Client: How does a small protein grip a site made largely of strands, where backbone groups need hydrogen-bond partners and oily side chains lie among charged ones? The target is a bacterial DAHP synthase ferredoxin-like domain-containing protein.

Target sequence: MLIIMKKSADESAQVHIKEYLINRNFDIHQSTGANRVIIGVIGDTEKLEPADLEAMPGVLQVIRINKEE

Starting minibinder: SKAFKDLKKKLDELNKELPKIKVKLKRDKKGGRSLDIDIKMSKENANDEKLKQKFKVKFESILKDYINKKFGGFSDKEADILFDELLKVKDQ

Here is the predicted structure of the unmutated complex.
């Protein structure tokens, strides 16, 4: 799962969403580009609701990647 | 939604190039901003590391281009690390 943060998201918003995910046993990979932060979420993301993540301060878009074998 | 249509077009082209791996782009059912990308392959194709590497490179390029065009700020190095982890799922 990818979480794209708003440019206006401050450090507090970033910490909040990371703590939410770590408390739920997800691994986090953060990328910091010129304009914004993108958070990669590794784990059983089927347990996450994209709408709940979109409602968090500073979240712009959620992209879920589902793999089926 | 010009960015969404461009992403869909590129993923549809990827399906034609690598038909052994099926990719579908879906919007959130509740009309939210979220996107779902479903990737399907057989167990045999999931064990084909050459096929998976070809797919990873092309898929990463498409998604990175979408993110950079719409939002900006995604480096090639950070994208590689992220997609290695995201595409590794369920090998365990």
């Amino acid at each position: 799962m990818l979480i794209i943060m708003k440019k206006s998201a401050d450090e507090s918003a970033q910490v909040h969403i990371k703590e939410y995910l770590i408390n739920r046993n997800f691994d986090i990979h953060q990328s910091t580009g010129a304009n914004r932060v993108i958070i990669g979420v590794i784990g059983d993301t089927e347990k996450l609701e994209p709408a709940d993540l979109e409602a968090m301060p500073g979240v712009l878009q959620v992209i879920r990647i589902n793999k089926e074998e | 939604s010009k960015a969404f249509k461009d992403l869909k077009k590129k993923l549809d082209e990827l399906n034609k190039e690598l038909p052994k791996i099926k990719v579908k782009l879906k919007r959130d059912k509740k009309g939210g901003r979220s996107l779902d990308i479903d990737i399907k392959m057989s167990k045999e194709n999931a064990n084909d590391e050459k096929l998976k590497q070809k797919f990873k490179v092309k898929f990463e390029s498409i998604l990175k281009d979408y993110i950079n065009k719409k939002f900006g700020g995604f480096s090639d190095k950070e994208a590689d690390i992220l997609f290695d982890e995201l595409l590794k799922v369920k090998d365990q």

Consultant: The binder starts by pairing its second strand with the target's V62 to E68, while its helices cover target L2, I4 and I42. All structures and binding changes here are computed, with no measurement to confirm them.

Client: The first candidate changes the binder's R to Y at position 33, F to Y at 59 and L to Q at 63. R33 hydrogen-bonds to target E54, V59, L60 and Q61, F59 rests on target I65, and L63 on target L2.

Consultant: Computed binding goes down sharply, and no reliable bound arrangement emerges. Polar groups at formerly oily contacts may be costly, but the mutations cannot be separated. The start remains the running best.

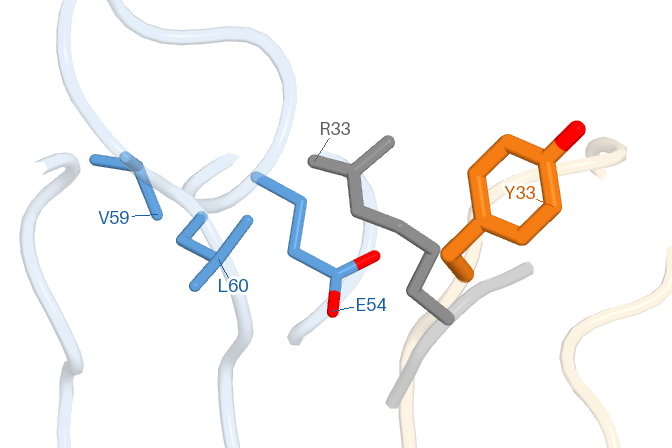
R to Y at binder position 33, with the old side chain gray, the new one orange, and target E54, V59 and L60 blue. Here and below, any dashes link polar atoms that lie close in one sampled model; the text counts only contacts that most of the models share.

Client: What about L to F at 35, L to Y at 82 and K to L at 90? L35 lies against target I63, L82 covers target L2 and G40, and K90 grazes target E69.

Consultant: The modelled interface improves, making this the running best. F35 keeps the strand pairing and the I63 contact, Y82 also reaches target H29, and L90 brushes target K67. The larger rings plausibly fill the interface better, though the credit is shared.

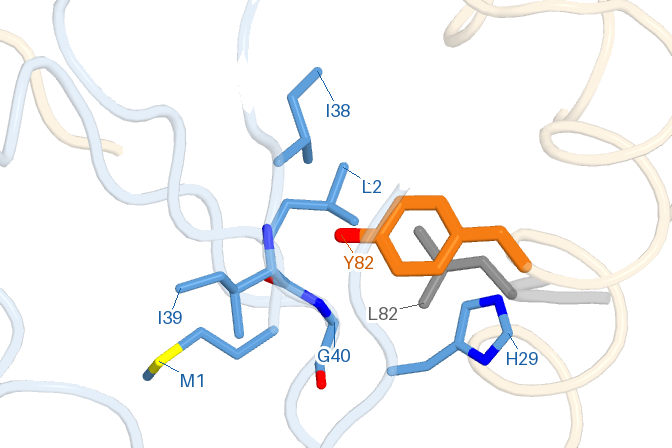
L to Y at binder position 82, near target L2, H29 and G40.

Client: Next come F to N at 35, G to A at 73 and F to W at 74. F35 touches target I63, G73 skims target A34 and N35, and F74 sits on target S31 and I38.

Consultant: This is expected to be a much weaker binder, so it is dropped. W74 adds contact with target L2 and a hydrogen bond to S31, but N35 loses I63. Removing that oily cover may outweigh the gains.

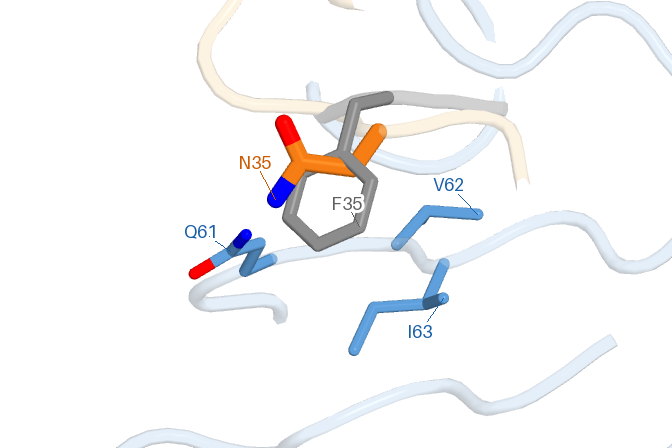
F to N at binder position 35, beside target Q61, V62 and I63.

Client: And R to K at 33 with A to F at 79? R33 has a salt bridge to target E54 and bonds to target L60 and Q61; A79 has no lasting contact.

Consultant: The pair is predicted to improve binding and is carried forward. K33 keeps its backbone hydrogen bonds to target E54 and Q61 but gives up the salt bridge, while F79 lightly meets target S31 and I38. Binder Y82 now reaches target I42, so the benefit may be indirect.

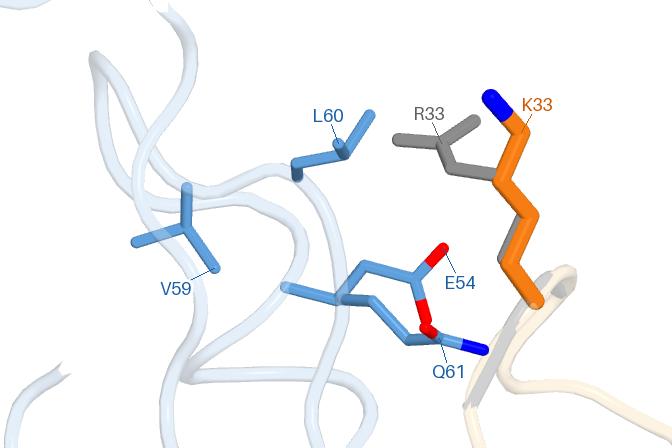
R to K at binder position 33, with target E54, L60 and Q61.

Client: Suppose we change E to K at 78, F to M at 79 and L to M at 90. E78 rests on target S31, with F79 grazing target S31 and I38, and L90 target K67.

Consultant: The modelled interaction gets weaker, and the running best stands. K78 leaves S31 and only skims target Q30, while the methionines add nothing new. Thinner coverage around S31 is a possible cause.

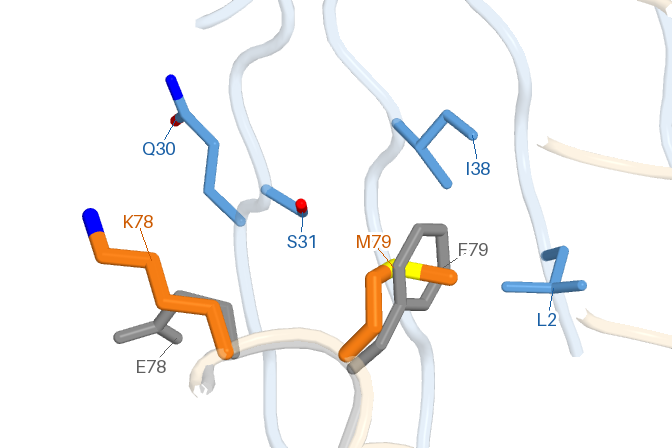
E to K at binder position 78 and F to M at 79, near target Q30, S31 and I38.

Client: How about D to E at 36 with F to Y at 59? D36 forms a salt bridge with target R64 and a hydrogen bond with target N66, and F59 leans on target I65.

Consultant: The modelled interface deteriorates severely, with no trustworthy placement, so neither is kept. A longer acid might miss its partners, but Y59 appears in both candidates that lose their placement, which casts suspicion on its hydroxyl.

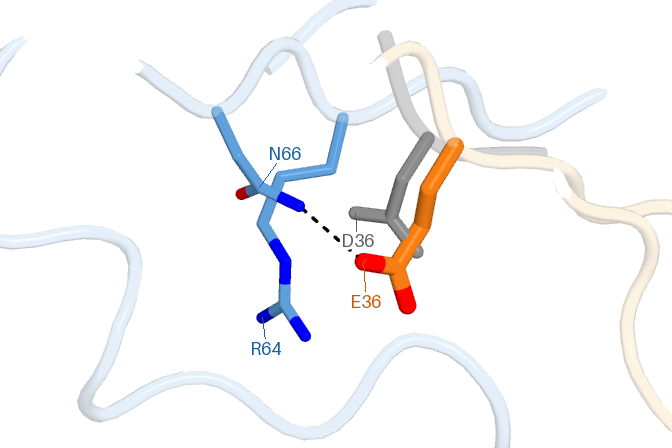
D to E at binder position 36, beside target R64 and N66.

Client: Take F to I at 35 and V to M at 89. F35 covers target I63, and V89 hardly reaches target K67.

Consultant: Computed binding goes down, and both are discarded. M89 finds target I42 and G43, but I35 loses I63, and neighbouring binder S34 loses hydrogen bonds to target E54 and V62. Being oily seems insufficient at 35; shape probably matters too.

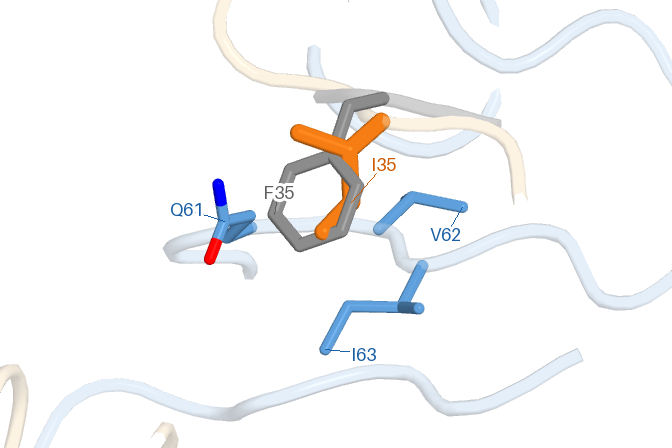
F to I at binder position 35, with target Q61, V62 and I63.

Client: What of I to M at 39, E to D at 85 and L to I at 90? I39 pairs with the backbone of target N66 and E68, E85 touches target H29 and I42, and L90 brushes target K67.

Consultant: These are predicted to impair binding and are left behind. The contacts persist, and I90 sits more firmly on K67. Binder I37 slips off target I65, but the contacts do not really explain the result.

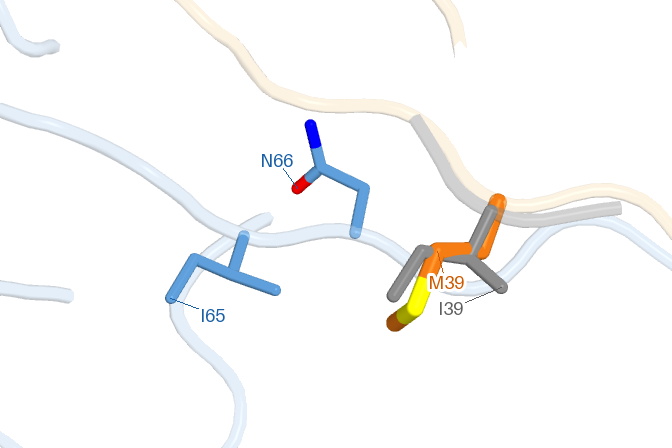
I to M at binder position 39, near target I65 and N66.

Client: Then K to F at 33 and F to Y at 74? K33 lies against target Q61, and F74 spreads over target S31, T32, G33 and I38.

Consultant: That candidate is expected to be a weaker binder and is set aside. F33 keeps its backbone bonds but stops leaning on Q61, and Y74 retains only G33 and I38. Either loss could be responsible.

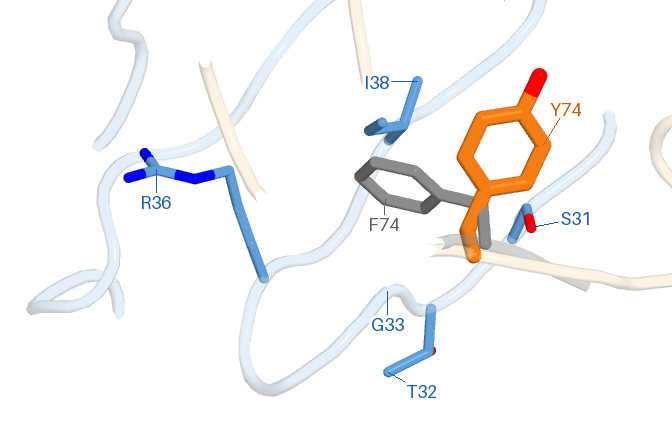
F to Y at binder position 74, among target S31, T32, G33 and I38.

Client: Consider F to W at 79 with Y to A at 82. F79 grazes target S31 and I38; Y82 hydrogen-bonds to the backbone of target M1 and covers target L2, H29, G40, V41 and I42.

Consultant: The modelled interface deteriorates, so the running best is unchanged. W79 settles on I38, but A82 merely skims S31. The extra bulk at 79 apparently cannot replace the tyrosine's broad footprint.

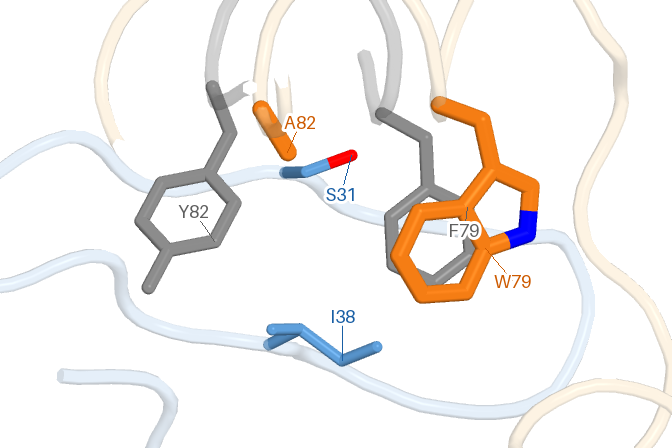
Y to A at binder position 82 and F to W at 79, near target S31 and I38, with the old binder laid onto the new pose.

Client: What happens with D to E at 28 and L to F at 90? D28 sits near the like-charged target E49, and L90 just reaches target K67.

Consultant: Computed binding stays about level, and neither is adopted. E28 touches target P50 and forms a salt bridge with target R64, yet approaches the acidic target E54; F90 rests on K67. Attraction and repulsion may roughly cancel.

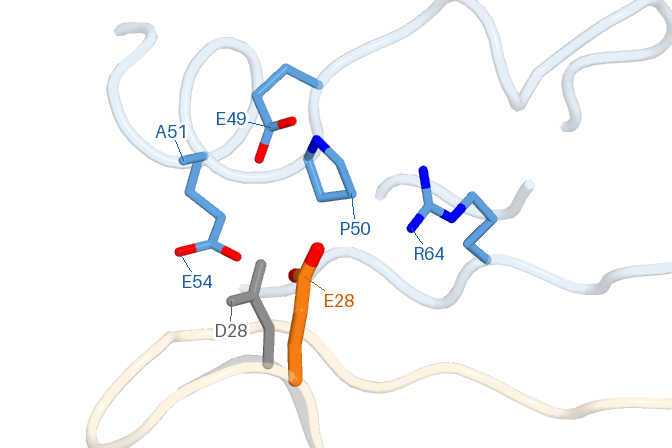
D to E at binder position 28, with target E49, P50, E54 and R64.

Client: Now S to D at 34, G to Y at 73 and L to K at 86. S34 hydrogen-bonds to target E54 and V62, G73 to the backbone of target A34, and L86 lies on target I65.

Consultant: The modelled interaction gets weaker, so these go no further. K86 gains target I42 and a bond to the backbone of I65, but Y73 loses the A34 bond, and D34 puts negative charge beside E54. That repulsion is a likely contributor.

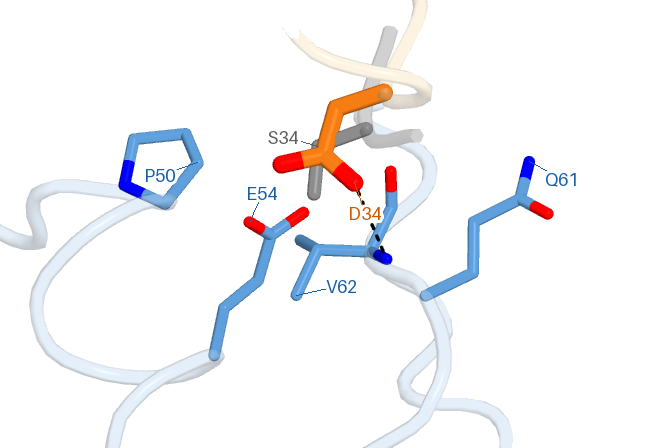
S to D at binder position 34, near target E54 and V62.

Client: And N to D at 45, L to Q at 86 and L to F at 87? Of these, only L86 has a steady contact, with target I65.

Consultant: Computed binding goes up, giving a new running best. Q86 touches target I42 and I65 and hydrogen-bonds to the backbone of target M1, which binder Y82 now also leans on. Glutamine may suit this mixed surface, although D45 and F87, still without steady contacts, could help indirectly.

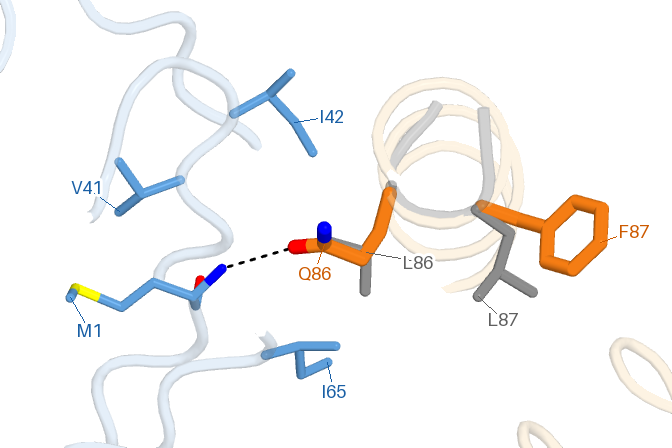
L to Q at binder position 86 and L to F at 87, near target M1, I42 and I65.

Client: How do I to V at 37 and F to Y at 59 fare? I37 touches target I63, and F59 target I65.

Consultant: They are predicted to impair binding greatly and are not kept. The binder shifts, V37 loses I63, and Y59 scarcely reaches I65. Every candidate with Y59 falls steeply, suggesting that a hydroxyl fits poorly here, though it is never tested alone.

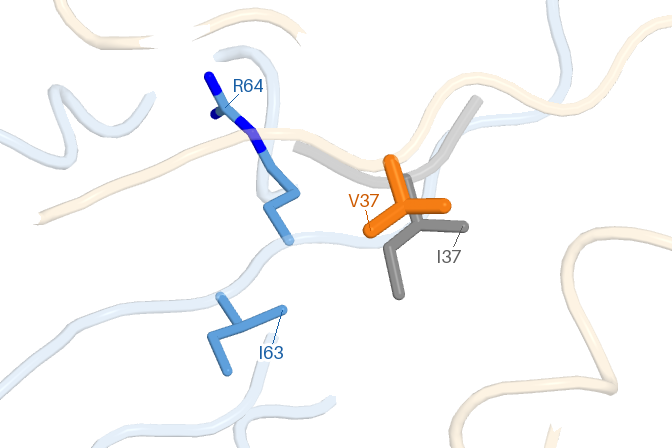
I to V at binder position 37, beside target I63 and R64.

Client: What about F to M at 35, I to Y at 37 and F to M at 74? F35 and I37 share target I63, while F74 spans target S31 to G33 and R36 to I38.

Consultant: This is expected to be a far weaker binder, and the running best holds. Y37 touches I63 and target I65, but M35 trades I63 for target Q61, and M74 keeps only I38. Losing both phenylalanine surfaces probably costs more than Y37 supplies.

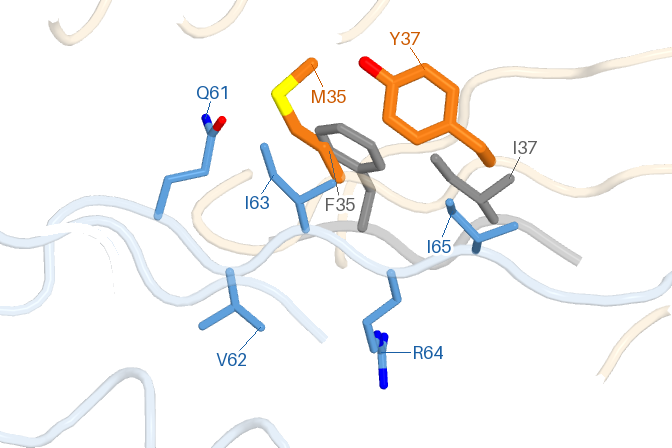
I to Y at binder position 37 and F to M at 35, along target Q61 to I65.

Client: Take K to L at 40, F to E at 71 and Q to G at 92. K40 lies along target E68 and E69, F71 on target I4, R36 and L60, and Q92 hydrogen-bonds through its backbone to target K67.

Consultant: Computed binding goes down steeply, so all are dropped. L40 keeps only E68, G92 has no lasting contact, and E71 leaves I4 and R36 for target K6 and K7, still touching L60. Replacing an oily ring with a charge, and removing a lysine from beside acids, could both hurt.

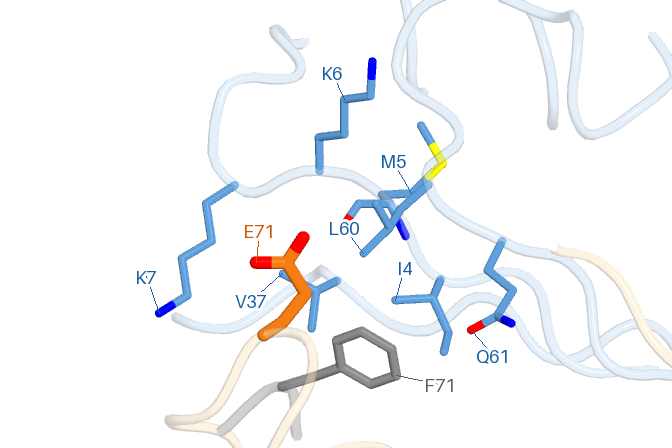
F to E at binder position 71, with target I4, K6, K7 and L60.

Client: Which design comes out best overall?

Consultant: The one carrying K33, F35, D45, F79, Y82, Q86, F87 and L90. It is expected to be a much stronger binder than the start, and its interface is modelled with confidence.

Final sequence: SKAFKDLKKKLDELNKELPKIKVKLKRDKKGGKSFDIDIKMSKEDANDEKLKQKFKVKFESILKDYINKKFGGFSDKEFDIYFDEQFKVLDQ

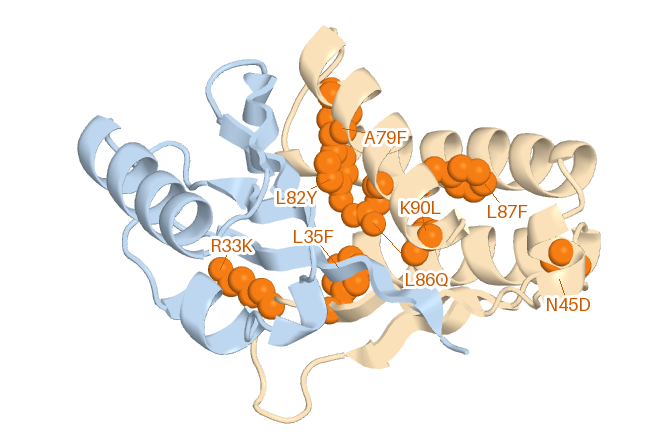
The whole final complex, with the target pale blue, the binder pale orange and side chains that differ from the start as orange spheres.

Client: So what does this target want?

Consultant: The predictions favor backbone pairing through binder positions 35, 37 and 39, with F35 and I37 covering target I63. Beside that strand, they favor binder S34 hydrogen-bonding to target E54, and D36 meeting target R64 and N66. Phenylalanine suits binder positions 59, 71 and 74, over target I65, I4 and I38 respectively. Binder Y82 and Q86 combine packing around target I42 with hydrogen bonds to the backbone of target M1.

Since the mutations come in groups, the warnings are inferences. The predictions argue against tyrosine at binder position 59, an aromatic ring at 33, an acid at 34 or 71, a tiny residue at 82, and replacements at 35 or 37 that lose touch with target I63.